Nanobody replacements against a damselfish interleukin

The site on this interleukin from Pomacentridae, the damselfishes, posed a problem of mixed chemistry. Glutamates and lysines lay close together on its helices, beside small residues and polar loops, so a nanobody (VHH) had to fit a surface where a charge that suited one neighbour could repel the next.

Target sequence: MEHFIRIAFWIFTLSGSLQAKSLSVMSDFRISLMRDYVECPNSTFYTPENVLDKCITTAVDCVMKELHGTANEECTDREGYINQALDAIDKIRKGGKMDKDHGLTDTDCACEKWRQTSFSEFLNKTNDLLEKINSN

Starting nanobody: QVKLEESGGGLVQAGGSLRLSCAASGSIDRIIEMGWFRQAPGKEREFVADIFWKTGYTYYADSVKGRFTIYRDNYKNTVYLQMNSLKPEDTAVYYCNARLKGEVNHYWGQGTQVTVSS

The predicted pose of the binder on its target:
């Protein structure tokens, strides 16, 4: 199973457009691992949703801050899937598809302005955000 | 359930340095992150820097990267903001901020003034 997944990713790394699709598939996989194996029964998370284009960079940073903070402090994660997801999301962030001018300093996009949700809903909305980034 | 006390603000020439301190007291065992925000006259409060307790990971606003460093003292419940290569646009009231486990609301200090003259 894992060897075939790795082979598929190697095939996709030979093209820029296929490389972008490989990053989306890798991020979806990391989100699903957290959904299945990370337990956060009593925690709430600032959850970017319906994110405007000017807020994409800040929203991604907000997701990463919630994973570094609340998720790492309050969730049970025996296999380290939170940090694996952080690594994957950071690669998307550094891939140059996001507008750096609208980072953490844009007050309209401040992390504290998003509603707080369960971990499951947070993961679903994070997946939506990453799909929006990759469709551009 | 925490109190935050900032210090270290003041007047400095452009190109100079300051170190801000934020001492936390109260339910300090529940802190998951601490950081700094700033507010210039007529502007909204903006993020500056953040540090996470468990991972040690730090975040910076793009406008301060390479010039500002956030760090904590392992033996004190104190977070520092070392501000180097200061510019007039760094002039603001700087607020310390903390987030605690299981709490919705963030805790804020009273602020410390930083003024950078040209």
């Amino acid at each position: 199973m894992e060897h075939f997944i790795r082979i598929a990713f190697w095939i996709f790394t030979l093209s820029g457009s296929l490389q972008a699709k490989s990053l989306s598939v890798m991020s979806d996989f990391r989100i699903s691992l957290m959904r299945d194996y990370v337990e956060c029964p009593n925690s709430t998370f600032y959850t970017p949703e319906n994110v405007l284009d000017k807020c994409i960079t800040t929203a991604v940073d907000c997701v990463m801050k919630e994973l570094h903070g609340t998720a790492n402090e309050e969730c049970t994660d025996r296999e380290g899937y939170i940090n694996q997801a952080l690594d994957a999301i950071d690669k998307i962030r550094k891939g140059g598809k996001m507008d750096k001018d609208h980072g953490l300093t844009d007050t309209d996009c401040a992390c504290e302005k998003w509603r707080q949700t369960s971990f499951s809903e947070f993961l679903n909305k994070t997946n939506d955000l990453l799909e929006k980034i990759n469709s551009n | 359930q925490v109190k935050l006390e900032e210090s270290g603000g003041g007047l400095v020439q452009a190109g100079g340095s300051l170190r801000l301190s934020c001492a936390a007291s109260g339910s300090i065992d529940r802190i998951i992150e601490m950081g700094w925000f700033r507010q210039a006259p007529g502007k909204e409060r903006e993020f500056v820097a953040d540090i996470f307790w468990k991972t040690g990971y730090t975040y910076y606003a793009d406008s301060v990267k390479g010039r500002f460093t956030i760090y904590r003292d392992n033996y004190k419940n104190t977070v520092y903001l070392q501000m180097n290569s200061l510019k007039p646009e760094d002039t603001a009231v700087y607020y310390c901020n903390a987030r605690l486990k299981g709490e919705v609301n963030h805790y804020w200090g009273q602020g410390t003034q930083v003024t950078v003259s040209s």

All structures were predicted, and every effect on binding was judged from a model's assessment of the interface, without measurement. Numbering ran sequentially along each chain, with no antibody scheme applied. Each mutant was made from, and compared with, the best design up to that point, called the baseline.

The first mutant, D50W, replaced a CDR2 aspartate that formed a salt bridge with target Lys65. Computed binding went down, and the mutant was dropped. No reliable pose emerged, so the cause was uncertain, though the bulky indole may not have fitted.

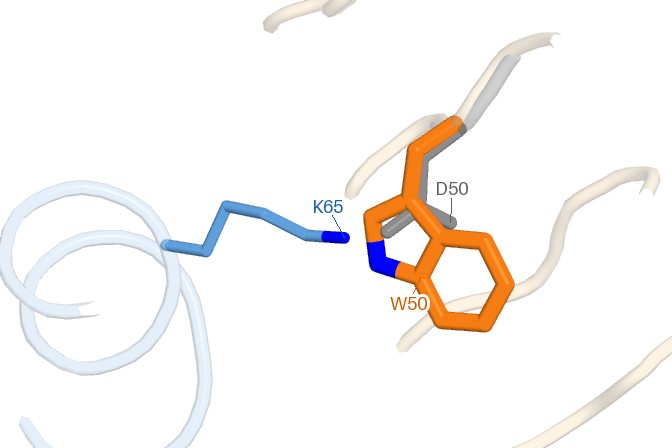
D50W near target Lys65, laid onto the baseline pose, with the old side chain gray, the new one orange and target residues blue. These views use one predicted model apiece and draw its polar contacts as dashes; the discussion ignores those that don't recur across predictions.

The next mutant combined F52Y and Y57W in CDR2 with H106V in CDR3. Phe52 had packed against target Lys65, His68 and Gly69, Tyr57 had rested on target His68, and His106 had hydrogen-bonded to target Tyr46. The modelled interaction got much stronger, and this became the baseline. In a shifted pose, Tyr52 hydrogen-bonded to target Lys65 and Thr70 while packing along the helix, Trp57 covered target His68 and Asn72, and Val106 made little contact. The added hydroxyl and broader ring plausibly suited this polar helix, but no replacement could be credited alone.

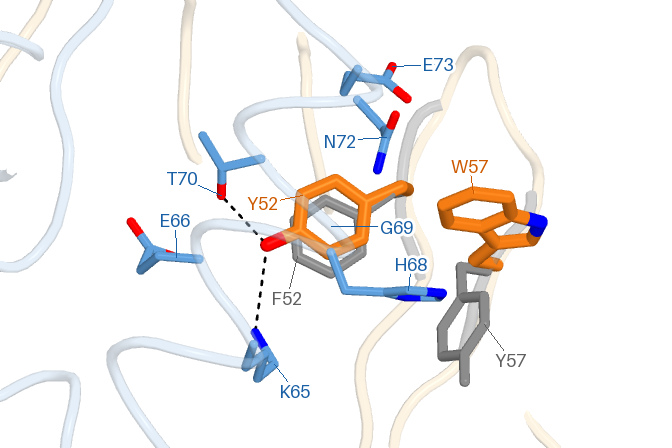
F52Y and Y57W near target Lys65, His68, Gly69 and Thr70, with the old binder laid onto the new pose.

Y52S, W53G and Y59L exchanged CDR2 aromatics for smaller residues. Tyr52 had lain across target Gly69, Thr70 and Glu73, the Trp53 backbone had bonded to target Glu73, and Tyr59 had contacted target Lys65, His68 and Gly69. The set was expected to reduce affinity and was not kept. The pose moved, leaving Ser52 on target His68, Leu59 on target Asp61 and Leu104, and Gly53 scarcely in contact. The smaller side chains probably covered the helix less well.

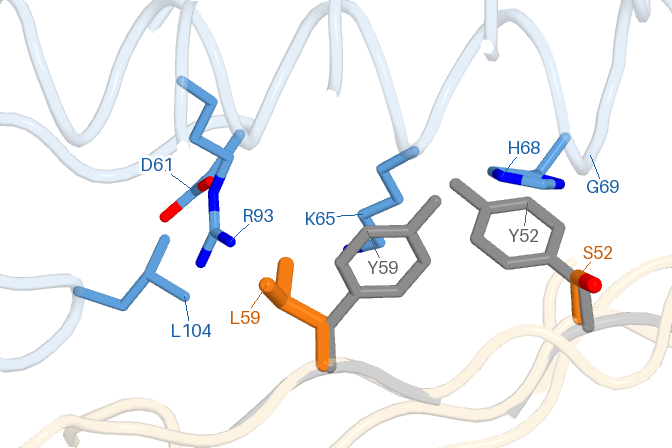
Y52S and Y59L near target Asp61, Lys65, His68 and Leu104, with the old binder laid onto the new pose.

W57V, Y59Q and G102E altered the tryptophan on target His68 and Asn72, the neighbouring Tyr59, and a CDR3 glycine whose backbone bonded to that of target Asn42. Computed binding fell sharply, so the baseline stood. Val57 retained only target His68, Gln59 only target Lys65, and Glu102 touched target Asn42 without the bond. Lost ring packing and lost hydrogen bonds could both have contributed.

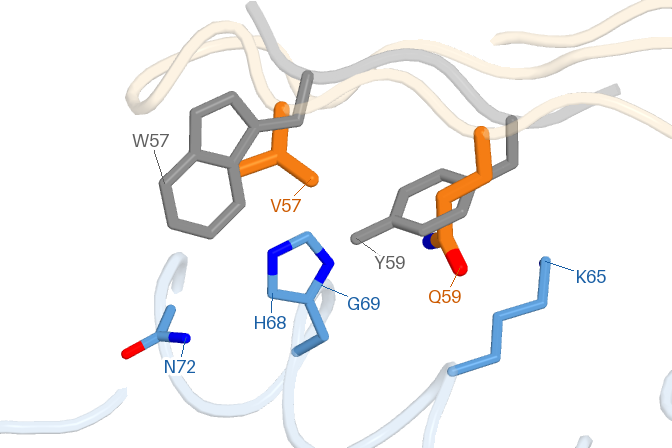
W57V and Y59Q near target Lys65, His68, Gly69 and Asn72.

V106I enlarged a CDR3 residue that only grazed target Tyr46 and Gln116. The modelled interaction was essentially unchanged, and valine stayed. Isoleucine made equally little contact, suggesting that the position was peripheral in this pose.

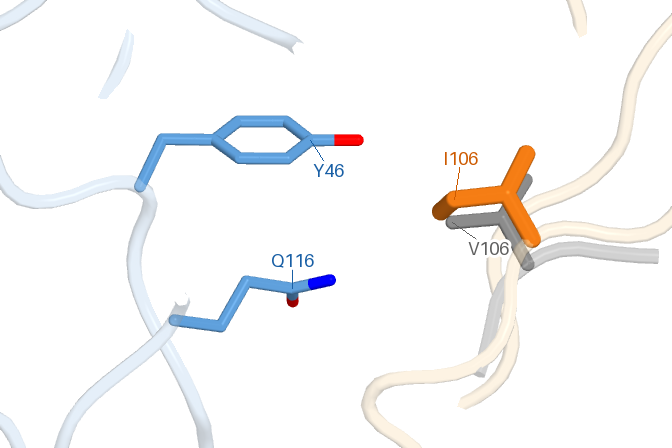
V106I beside target Tyr46 and Gln116.

D50G and E103D changed the aspartate paired with target Lys65 and a CDR3 glutamate that brushed target Thr44 and Gln116. Together they were expected to enhance affinity, and both entered the baseline. Gly50 had no stable contact and Asp103 remained marginal. Binder Tyr52 and Trp57 now packed against target Lys65, and Trp57 bonded to target His68, while Tyr59 lost its hold on target His68 and Gly69. The rings may have settled more favourably, although the replaced residues' own contacts did not explain the gain.

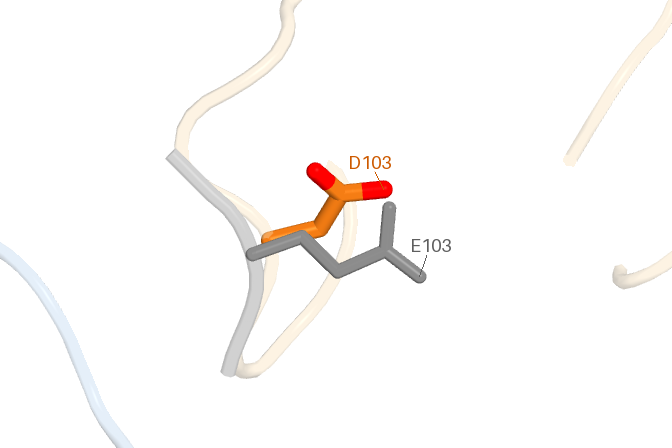
E103D, with no target residue close enough to be drawn.

W57P replaced the indole that packed on target Lys65, His68 and Gly69 and hydrogen-bonded to that histidine. The modelled interaction got weaker, and tryptophan was retained. Pro57 touched only target His68, and binder Tyr52 and Trp53 lost hydrogen bonds. Proline offered less surface and no donor, and may also have distorted the loop.

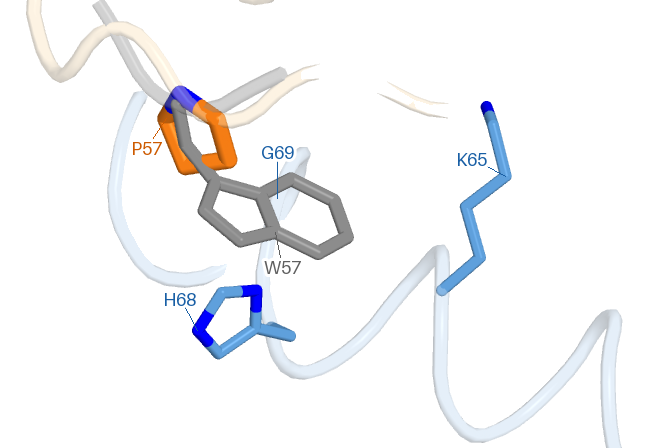
W57P against target Lys65, His68 and Gly69.

W53F, Y59W and R99T came together. The Trp53 backbone had bonded to target Glu73, and Tyr59 to target Lys65. Arg99 in CDR3 had formed a salt bridge with target Glu66, packed on target Tyr46 and hydrogen-bonded to target Thr44, Thr70 and Gln116. Computed binding dropped steeply, and the mutant was set aside. It gave no dependable pose. Losing the well-connected arginine was a plausible cause, but the aromatic replacements could not be excluded.

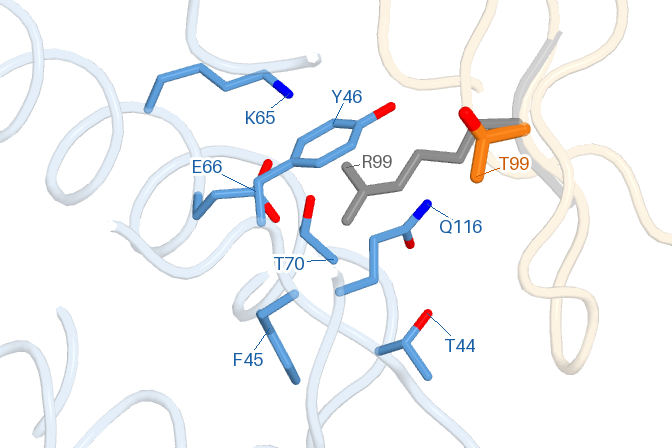
R99T near target Thr44, Tyr46, Glu66, Thr70 and Gln116, laid onto the baseline pose.

I32R put a positive charge in CDR1, where isoleucine had packed against target Glu74. Computed binding went up, and the replacement was carried forward. Arg32 formed a salt bridge with that glutamate, packed on target Thr70 and hydrogen-bonded to target Thr44. A long cationic side chain apparently suited this acidic spot, even though binder Lys101 gave up its own salt bridge to target Glu74.

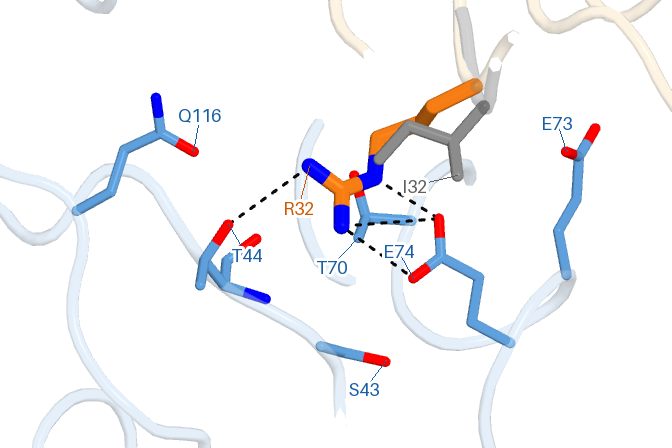
I32R near target Thr44, Thr70 and Glu74.

R32T, Y52I and R99H replaced the arginines paired with target Glu74 and Glu66, along with the tyrosine that by then bonded to target Lys65, Glu66 and Thr70. A large loss of affinity was predicted, and the baseline held. The nanobody took a different pose, with Thr32 on target Glu73, Ile52 on target His68 and Gly69, and His99 lacking any lasting contact. Removing the salt bridges and the hydroxyl together probably left too little to anchor the previous arrangement.

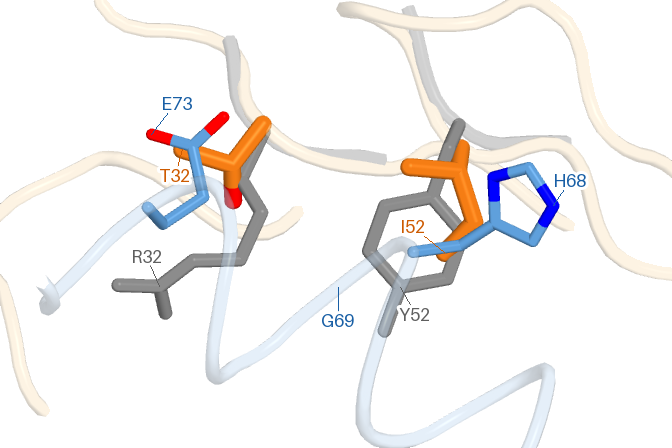
R32T and Y52I near target His68, Gly69 and Glu73, with the old binder laid onto the new pose.

G50D returned aspartate to a position where glycine had no steady partner. Computed binding stayed about level, and glycine remained. The salt bridge with target Lys65 reappeared, but binder Tyr52 lost its bonds to target Glu66 and Thr70, perhaps offsetting it. Glycine itself thus showed no clear advantage in this background.

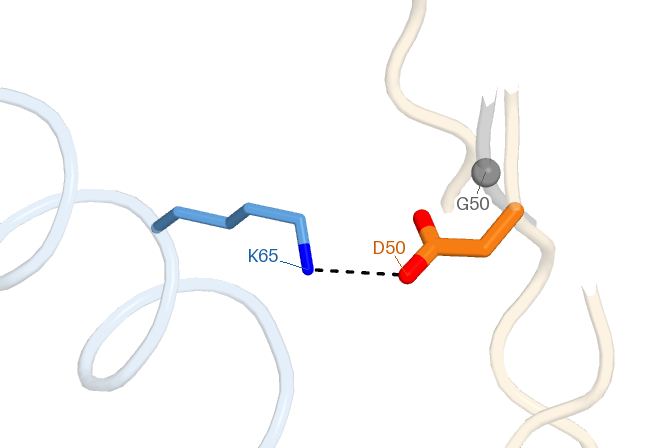
G50D beside target Lys65.

E33S and D103E changed a CDR1 glutamate, which paired with target Lys65 but lay near the like-charged target Glu66, and the marginal Asp103. Little effect on affinity was expected, and neither was adopted. Ser33 had no stable contact, while the Glu103 backbone bonded to target Thr44. The lost attraction and relieved repulsion may have roughly cancelled.

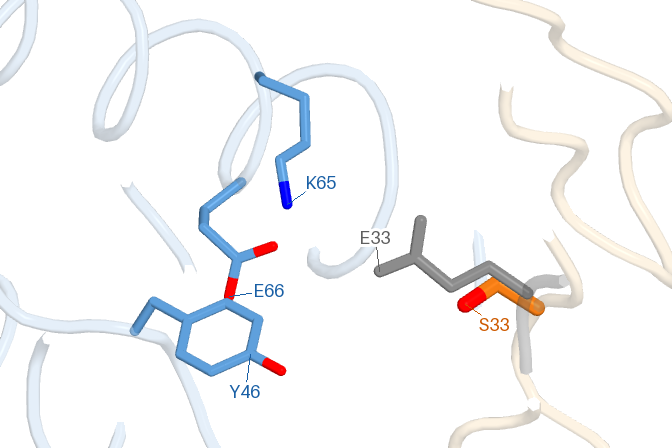
E33S near target Tyr46, Lys65 and Glu66.

Y52H, K54E and G102P altered the hydrogen-bonding tyrosine, a CDR2 lysine lying against target Glu73, and a glycine grazing target Asn42. The modelled interaction became much weaker, and the set was discarded. His52 still packed on the helix but made no hydrogen bonds to the target, Glu54 placed a negative charge beside target Glu73, and Pro102 hardly made contact. Both the missing bonds and the repulsion were likely contributors.

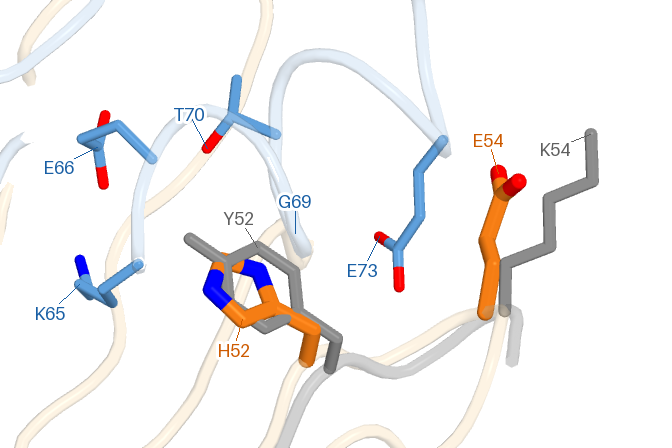
Y52H and K54E near target Lys65, Glu66, Thr70 and Glu73.

Y52D and R99N replaced residues that both engaged target Glu66, the tyrosine by a hydrogen bond and the arginine by a salt bridge. Computed binding declined greatly, leaving the baseline in place. No credible pose was found. Adding an acid and removing a base near the target's glutamates was probably unfavourable, as was losing the ring.

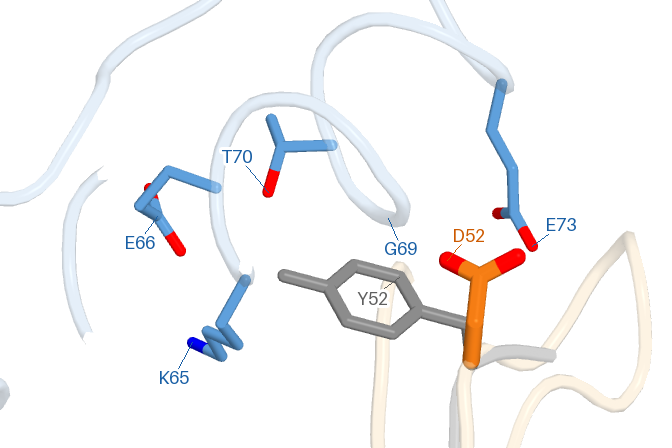
Y52D near target Lys65, Glu66, Thr70 and Glu73, laid onto the baseline pose.

R32Y, Y52L and Y59A changed the arginine on target Glu74 and the tyrosines bonded to target Lys65. They were expected to reduce affinity severely and were not kept. The pose was too uncertain to read, but none of the new side chains could form a salt bridge, and leucine and alanine could not supply the lost hydroxyls.

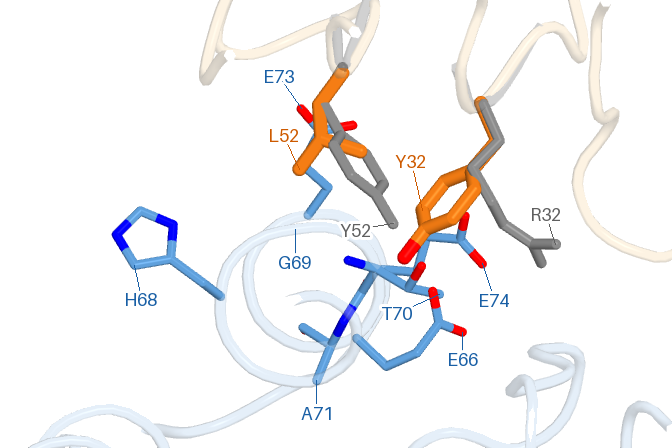
R32Y and Y52L near target Glu66, Gly69, Thr70, Glu73 and Glu74, laid onto the baseline pose.

The best design overall carried I32R, D50G, F52Y, Y57W, E103D and H106V. Its interface was predicted with confidence, and its computed binding was far stronger than that of the starting nanobody.

Final nanobody: QVKLEESGGGLVQAGGSLRLSCAASGSIDRIREMGWFRQAPGKEREFVAGIYWKTGWTYYADSVKGRFTIYRDNYKNTVYLQMNSLKPEDTAVYYCNARLKGDVNVYWGQGTQVTVSS

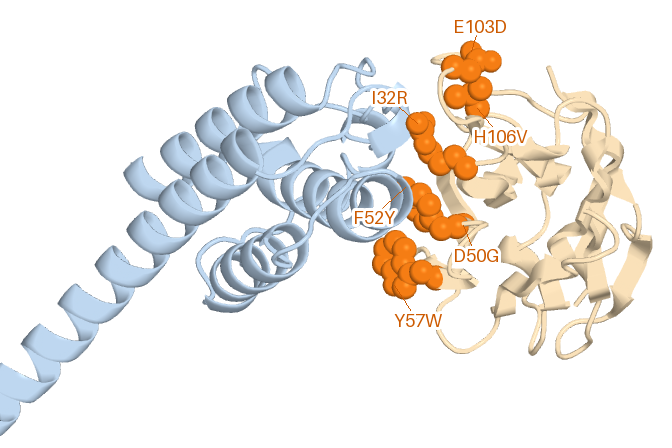
The final complex, with the target pale blue, the binder pale orange and side chains that differ from the start as orange spheres.

The predictions favoured aromatic side chains able to hydrogen-bond along the target helix from Lys65 to Glu73, namely tyrosine at binder positions 52 and 59 and tryptophan at 57. They also favoured long cationic side chains facing its acids, with binder Arg32 on target Glu74 and binder Arg99 on target Glu66. Single replacements supported Arg32 and Trp57 directly, whereas the case for Tyr52, Tyr59 and Arg99 rested on contacts and combined mutants. Binder position 50 accepted glycine or aspartate, and positions 33, 103 and 106 tolerated the modest changes tried. The models argued against tryptophan at 50 and proline at 57 and, less directly, against shrinking the CDR2 rings, shortening either arginine or placing acids near target Glu66 and Glu73 from binder positions 52 and 54.